Scientist: The target is isopentenyl-diphosphate delta-isomerase from Chlamydiota: MIAANESRFVLRVNQLDQPLGLIEKYEAHRKGLLHRAFSVFLFRHFNSSFQLLLHQRALKKYHSGGLWTNTCCSHAEKTTPLEQTAKNRLKMEMGFSCKLDLIGSFYYKANVGNEMIEHEIDHVFIGLHNPRFIRPNPQEVQNYKWVDVEILQRLPQKSREEFTVWFFQGLELASNFIKIFPIE

The starting design is a 72-residue minibinder: MSEYKKKAKPIQQPATFKNEKLTLDEVLNLEIEGLPRKEQIVEKDGETYVIVQFVNDEGFILGTYIFKLEEE

Folding the sequences together gives this model.
Amino acid sequence: MIAANESRFVLRVNQLDQPLGLIEKYEAHRKGLLHRAFSVFLFRHFNSSFQLLLHQRALKKYHSGGLWTNTCCSHAEKTTPLEQTAKNRLKMEMGFSCKLDLIGSFYYKANVGNEMIEHEIDHVFIGLHNPRFIRPNPQEVQNYKWVDVEILQRLPQKSREEFTVWFFQGLELASNFIKIFPIE
Amino acid sequence: MSEYKKKAKPIQQPATFKNEKLTLDEVLNLEIEGLPRKEQIVEKDGETYVIVQFVNDEGFILGTYIFKLEEE
């Protein structure tokens, strides 16, 4: 099934994030080809600490369905700037917009089920915002919640299995950054 | 940045570039072709942090190291 708002292609990159061209999305994941992606981590202040907005992936997603993850994530597009792609995706998946700051990236390669392999340079955007409304798109997201960052950082190994394979690596980078740098 | 004589505790290291954990001195001397190193010092809540990031020509950050400076 091809979603009306989702590209069928991903942008291949080398280890220095230099573009190598487009490839069909399922082929890239079947072959484990390195491509550019992004993850959004939206935080809010709560009782002198930070909470992170999580979403639960819809069961019908082509991999990692039903797992919890950061606020939203997806793939780079060839012509749209990555920040704009991230903002567009956040709006499509969660129903709101906010200021996003690009703060870093991480690399991973992992089996994600259904004989698919994620192999990504995953660019991390953070935001500090308490949206008035959250309106998840049920084709992408089946649930959401705010969770204290300290709770997430202390989860036992068994509970970590409820999360996408990339989540905790991204959480480490994002939470270290939000705690050290003032953002508005 | 050459005056970091306090212990520097790593807080954030990327998985890319190298598979090894680097000290602050090693990071400050690390040169990667095509990825200029950018350094900054941030003070937050009485703590001092050194942030070193490797950034490409498009502004993408491909490596982030964060160290917390501690008393001996």

Where does it sit?

Colleague: Across the target's strand from L102 to Y107, the helix bearing L173 and I180, and a loop at L16 and D17. Binding effects here are estimated from computed structures, with no experimental test.

Scientist: What do the binder mutations T16R, L22F and Q40Y do?

Colleague: Predicted affinity falls. In its loop, R16 adds hydrogen bonds to target Q15, while Y40 still touches target F181 and F22 makes no lasting contact. However, binder Q53 and I61 both lose target I103, which may outweigh the gain.

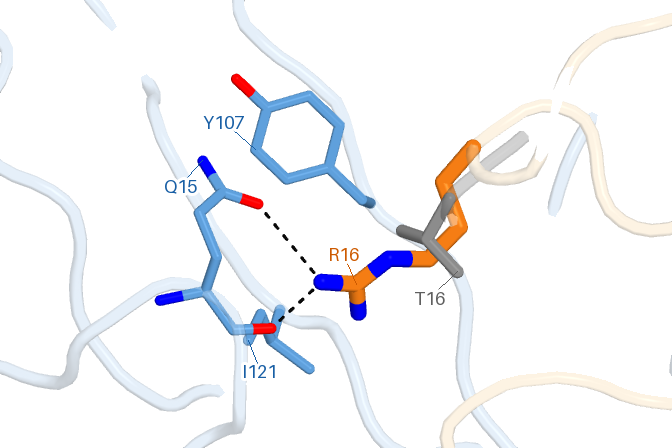
T16R near target Q15, Y107 and I121, with the old side chain gray, the new one orange and target residues blue. The close-ups each come from a single predicted structure, whose polar contacts are dashed; the text counts only contacts that most of the models share.

Scientist: And Q40R, K44F and I51F?

Colleague: Predicted affinity falls here too. These strand mutations extend the hydrophobic contact: F44 reaches target I180 and P182, and F51 adds F177 and I180. R40 keeps target F181. Binder V42 loses I180, but the contacts don't clearly explain the decline.

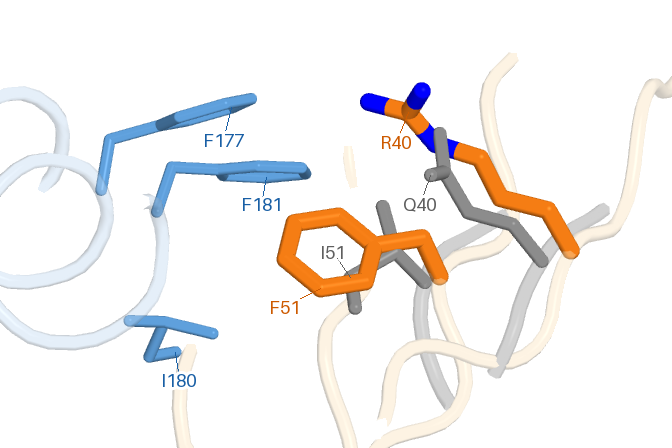
I51F and Q40R beside target F177, I180 and F181.

Scientist: What about N56Q, E58F and I61V, all in one loop?

Colleague: Predicted affinity falls sharply, and no reliable binding arrangement emerges. Phenylalanine cannot replace E58's salt bridge to target R36, and valine shortens a side chain lying against target I103 and G104. Either could matter.

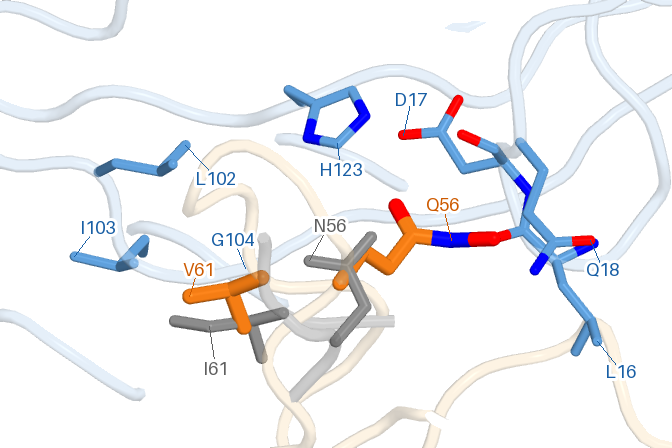
I61V and N56Q near target L16, D17, I103 and G104.

Scientist: Suppose the mutant carries I11K, L35K, Y49F and L62Q.

Colleague: There is a large fall in predicted affinity, with the binder's placement uncertain. L35 and L62 both cover target L16 in the starting design, so polar replacements plausibly suit that greasy side chain poorly.

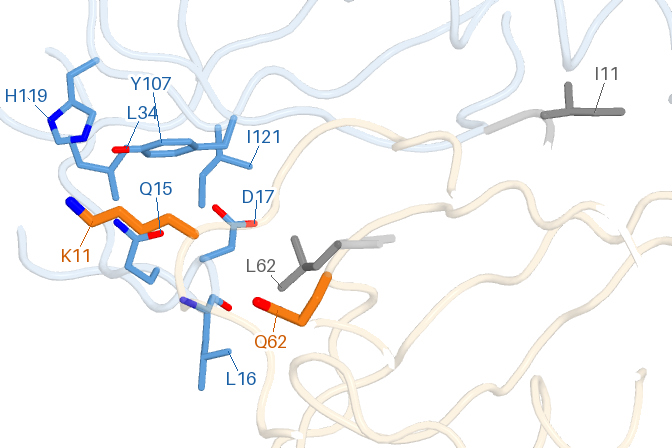
L62Q and I11K overlaid on the earlier pose, near target Q15, L16 and D17.

Scientist: How does Q12W with L35Y, E58S and T64M fare?

Colleague: Predicted affinity falls steeply. W12 gains target E172 but gives up a hydrogen bond to N176. Y35 bonds to the backbone of target L16, and M64 reaches F177. The likelier costs are the lost salt bridge at 58 and the lost backbone pairing between binder I61 and target S105.

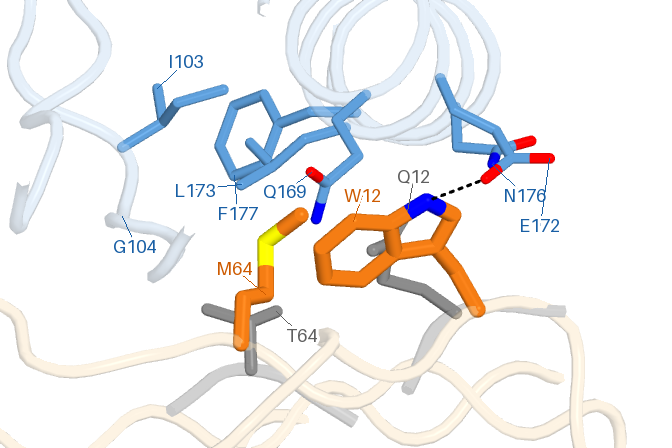
Q12W and T64M beside target E172, L173, N176 and F177.

Scientist: And an aromatic set, E33Y, Y49F, I51W and F60Y?

Colleague: Again predicted affinity falls a long way. F49 and Y60 keep the old partners, Y33 meets target L16, and W51 adds F177 and I180. Yet binder T16 leaves target Y107 and I61 loses its S105 pairing, suggesting that the added bulk shifts the binder.

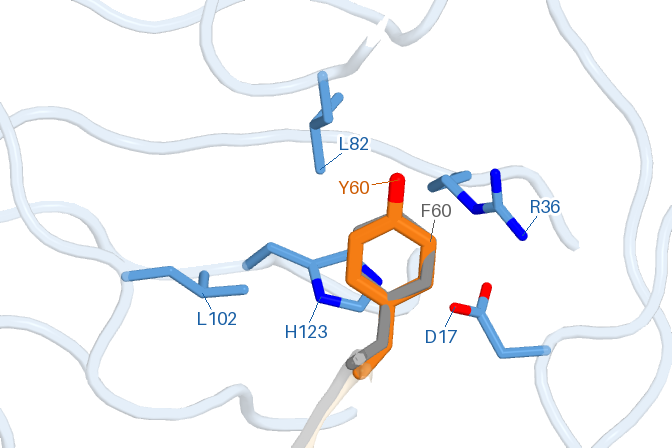
F60Y among target R36, L82, L102 and H123.

Scientist: What happens with Q12Y, T16V and L22K?

Colleague: Predicted affinity rises, and this mutant becomes the working design. On the first strand, Y12 trades glutamine's hydrogen bond to target N176 for contact with E172, keeping L173. A flat ring may suit that helix surface. V16 and K22 have no stable partners, though binder A15 gains target Q169 and K44 gains I180, so the credit is unassigned.

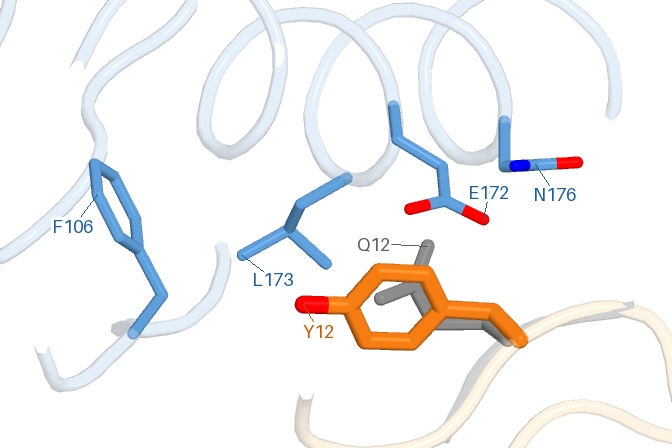
Q12Y beside target E172, L173 and N176.

Scientist: From there, what of E3K, P14V, F60N and I66L?

Colleague: Predicted affinity rises, so all four join the working design. V14 contacts target F106, which proline did not, and binder V16 now meets F106 and Y107. N60 gives up the ring's contacts with target R36, L82 and L102, but keeps H123 and hydrogen-bonds to D17, so a small polar residue seems to fit. L66 retains target F177 and I180, while K3 has no partner.

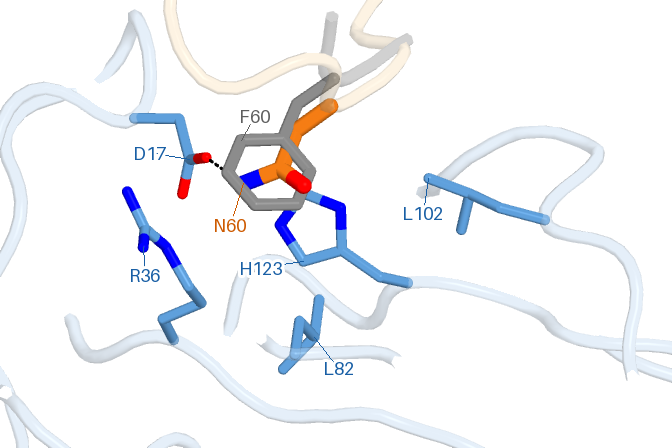
F60N near target D17, R36 and H123.

Scientist: Next is V16R, G59M and I61V.

Colleague: That brings a steep fall in predicted affinity. R16 hydrogen-bonds to target Q15 but abandons F106 and I121, and M59 only grazes L102. The shorter V61 loses target I103 and the backbone pairing with S105, probably loosening the hold on that strand.

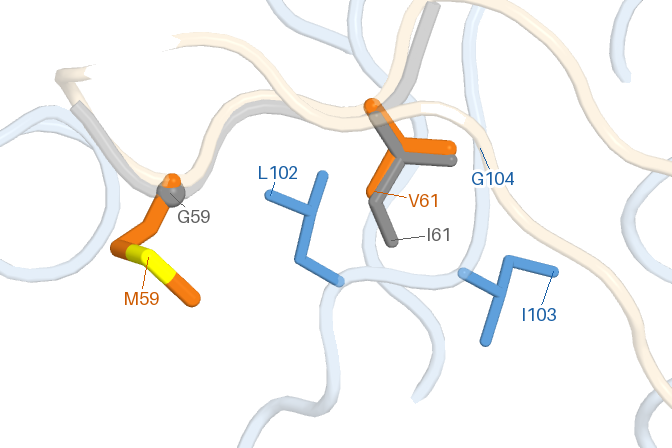
I61V and G59M beside target L102, I103 and G104.

Scientist: What do S2N, Q40K and V50L give?

Colleague: A rise in predicted affinity, and the working design takes all three. Q40 has no steady partner by now, whereas K40 hydrogen-bonds to the backbone of target I183 and lies against E184. Binder K44 also gains a bond to the backbone of target F181. Lysine's reach and charge plausibly suit this acidic chain end, although N2 and L50 could contribute indirectly.

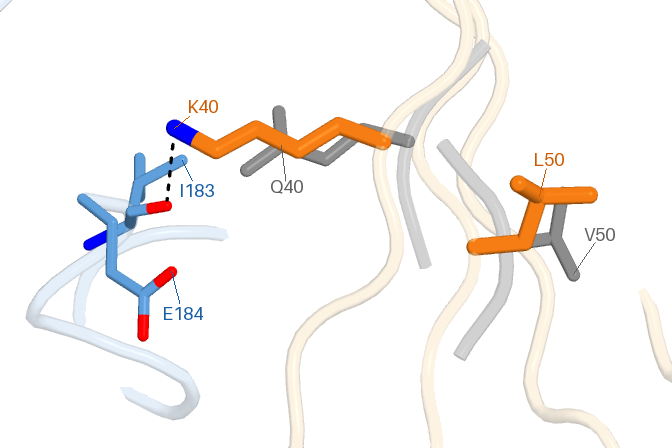
Q40K and V50L, with target I183 and E184.

Scientist: How about Y12W, K40S, E58Q and L66V?

Colleague: Predicted affinity falls substantially. S40 loses the target's tail, Q58 reduces the R36 salt bridge to a hydrogen bond, and V66 loses F177 and scarcely reaches I180. W12 exchanges target E172 for F177. Several anchors seem to weaken together.

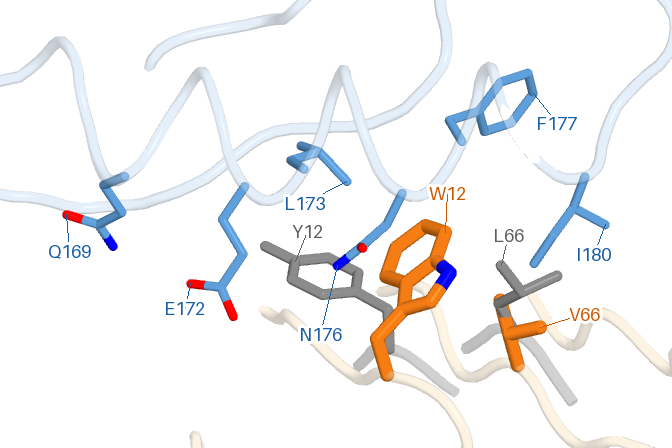
Y12W and L66V along target E172, L173, F177 and I180.

Scientist: And Y12W with V16I, K40N and E58T?

Colleague: Predicted affinity falls heavily. W12 and I16 preserve their predecessors' packing, though the backbone bond from 16 to target Q15 goes. N40 and T58 make no lasting contacts, which points toward the missing charged side chains.

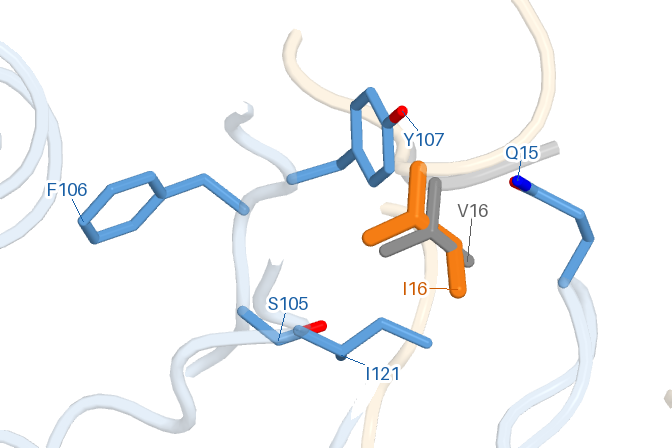
V16I among target Q15, F106, Y107 and I121.

Scientist: What follows from Y12P, K40Q, I51V and Q53F?

Colleague: A large fall in predicted affinity. Proline, a poor strand residue, nearly loses the target helix. Q40 touches target F181 instead of I183 and E184, and V51 loses I180 and I183. F53 meets target F177 but cannot make glutamine's hydrogen bond to I103.

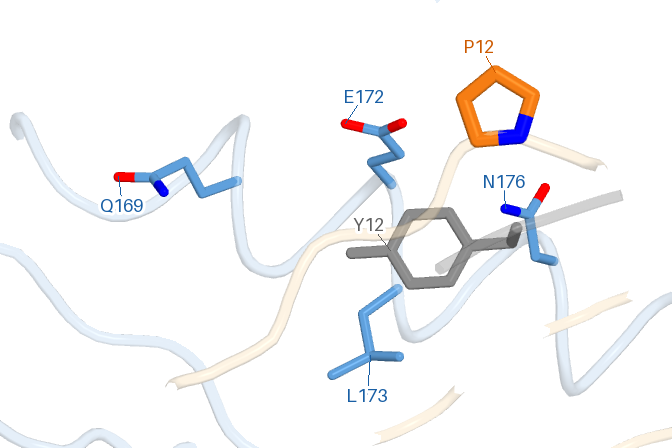
Y12P beside target E172, L173 and N176.

Scientist: Take I11L, K44R, Q53V and E58A.

Colleague: Predicted affinity falls. Position 11 remains peripheral, while R44 keeps target I180 but loses the F181 backbone bond. V53 and A58 lack the polar groups that hold target I103 and R36. Binder K40's bond and I61's backbone pairing also go, so the cost is probably spread out.

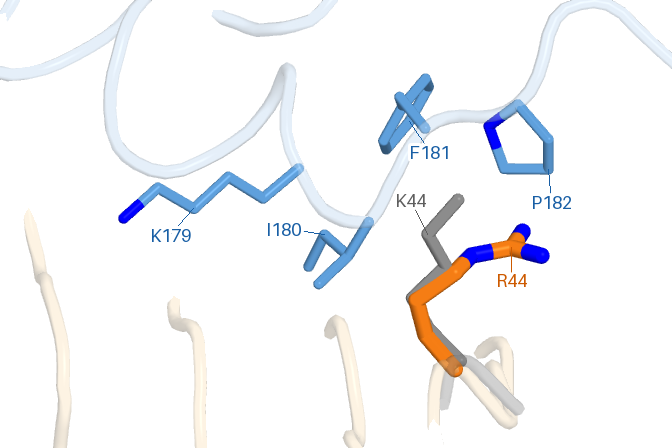
K44R near target I180, F181 and P182.

Scientist: What about V16N, I61Y and L66W?

Colleague: Predicted affinity falls markedly. N16 gains hydrogen bonds to target S105 and Y107 but leaves the hydrophobic F106 and I121. Y61 keeps its packing without the backbone pairing, and W66 adds target N176. Both binder lysines, 40 and 44, lose their bonds, perhaps because the larger rings displace the sheet.

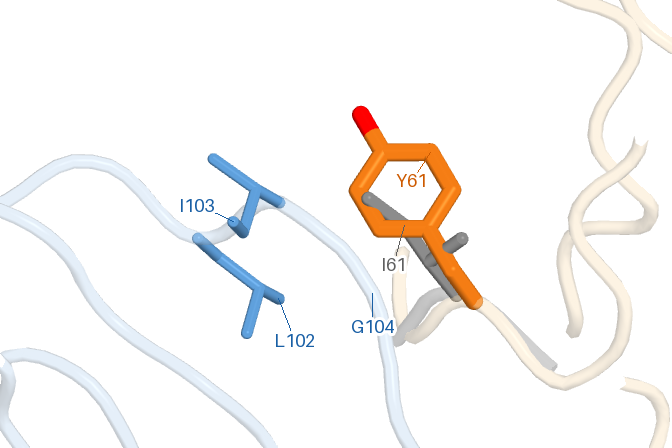
I61Y beside target L102, I103 and G104.

Scientist: And Y12R, V16T and K40V?

Colleague: The fall in predicted affinity is large. R12 forms a salt bridge with target E172 but loses L173 and N176. T16 keeps most of valine's packing, while V40 loses the target's tail. The new charge pair apparently cannot cover those losses.

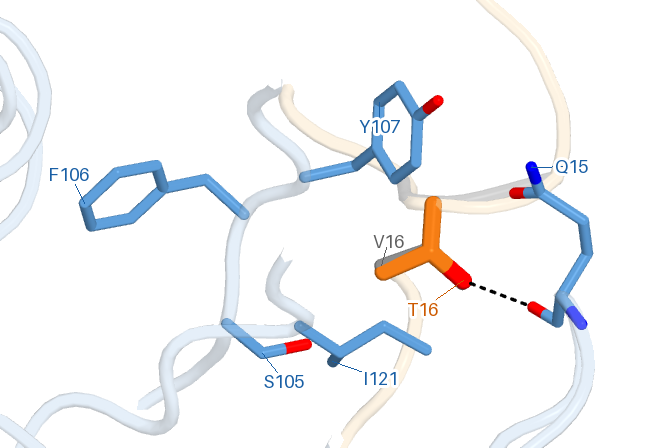
V16T among target Q15, F106, Y107 and I121.

Scientist: How does a mutant with Y12L, I51P and L66K do?

Colleague: Predicted affinity falls sharply, leaving no trustworthy model of the complex. Proline may disrupt the strand at 51, and lysine puts a charge where L66 meets the hydrophobic target residues F177 and I180.

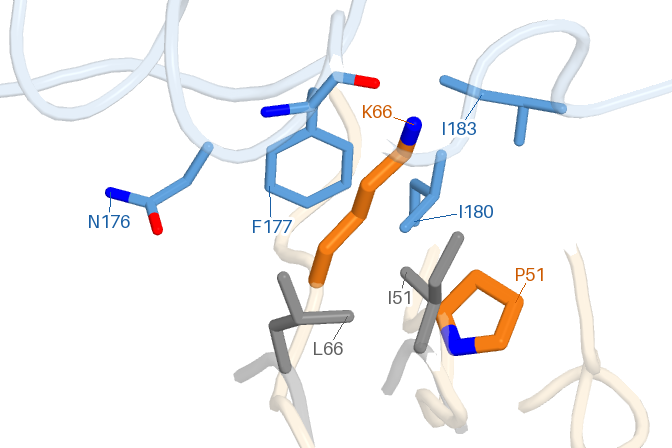
L66K and I51P overlaid on the earlier pose, near target F177, I180 and I183.

Scientist: And K40E, N56R and I61L?

Colleague: Predicted affinity falls far, and the binder has no dependable placement. E40 could repel target E184, and leucine's different branching may fit poorly at 61, but neither is tested alone.

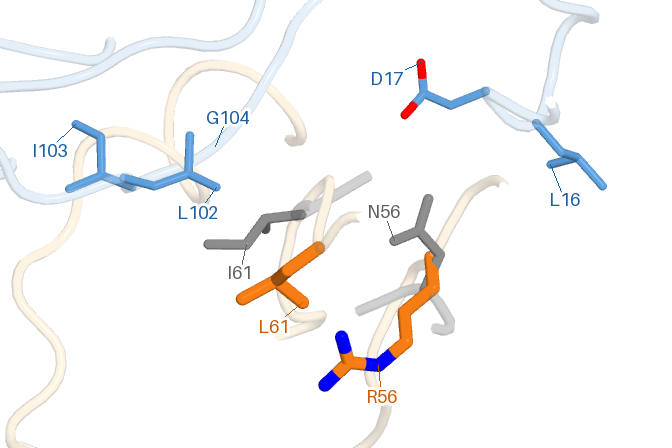
I61L and N56R overlaid on the earlier pose, near target L16, D17, I103 and G104.

Scientist: Which design is best overall?

Colleague: The working design, combining S2N, E3K, Q12Y, P14V, T16V, L22K, Q40K, V50L, F60N and I66L. Its predicted affinity is far above the start's, and its interface is modelled with confidence: MNKYKKKAKPIYQVAVFKNEKKTLDEVLNLEIEGLPRKEKIVEKDGETYLIVQFVNDEGNILGTYLFKLEEE

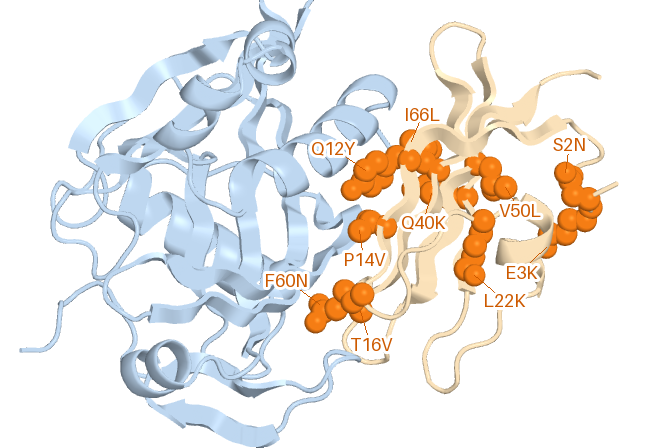
The final complex, with the target pale blue, the binder pale orange and the changed side chains as orange spheres.

Scientist: So what does this target want from a binder?

Colleague: The predictions favor moderately sized hydrophobic residues edged by polar anchors. Binder Y12 lays a ring on target L173, V14 and V16 cover F106, and I51 and L66 meet F177 and I180. Isoleucine at 61 lies along the target strand, its backbone paired with S105.

Around those, they favor binder lysines at 40 and 44 for the target's tail, Q53 for the I103 backbone, E58 for R36 and N60 for D17. They disfavor removing those anchors, replacing I61, putting proline at 12 or 51, enlarging 51 to a ring, or placing charge on hydrophobic patches. Because the mutations come in groups, each single-position preference remains an inference.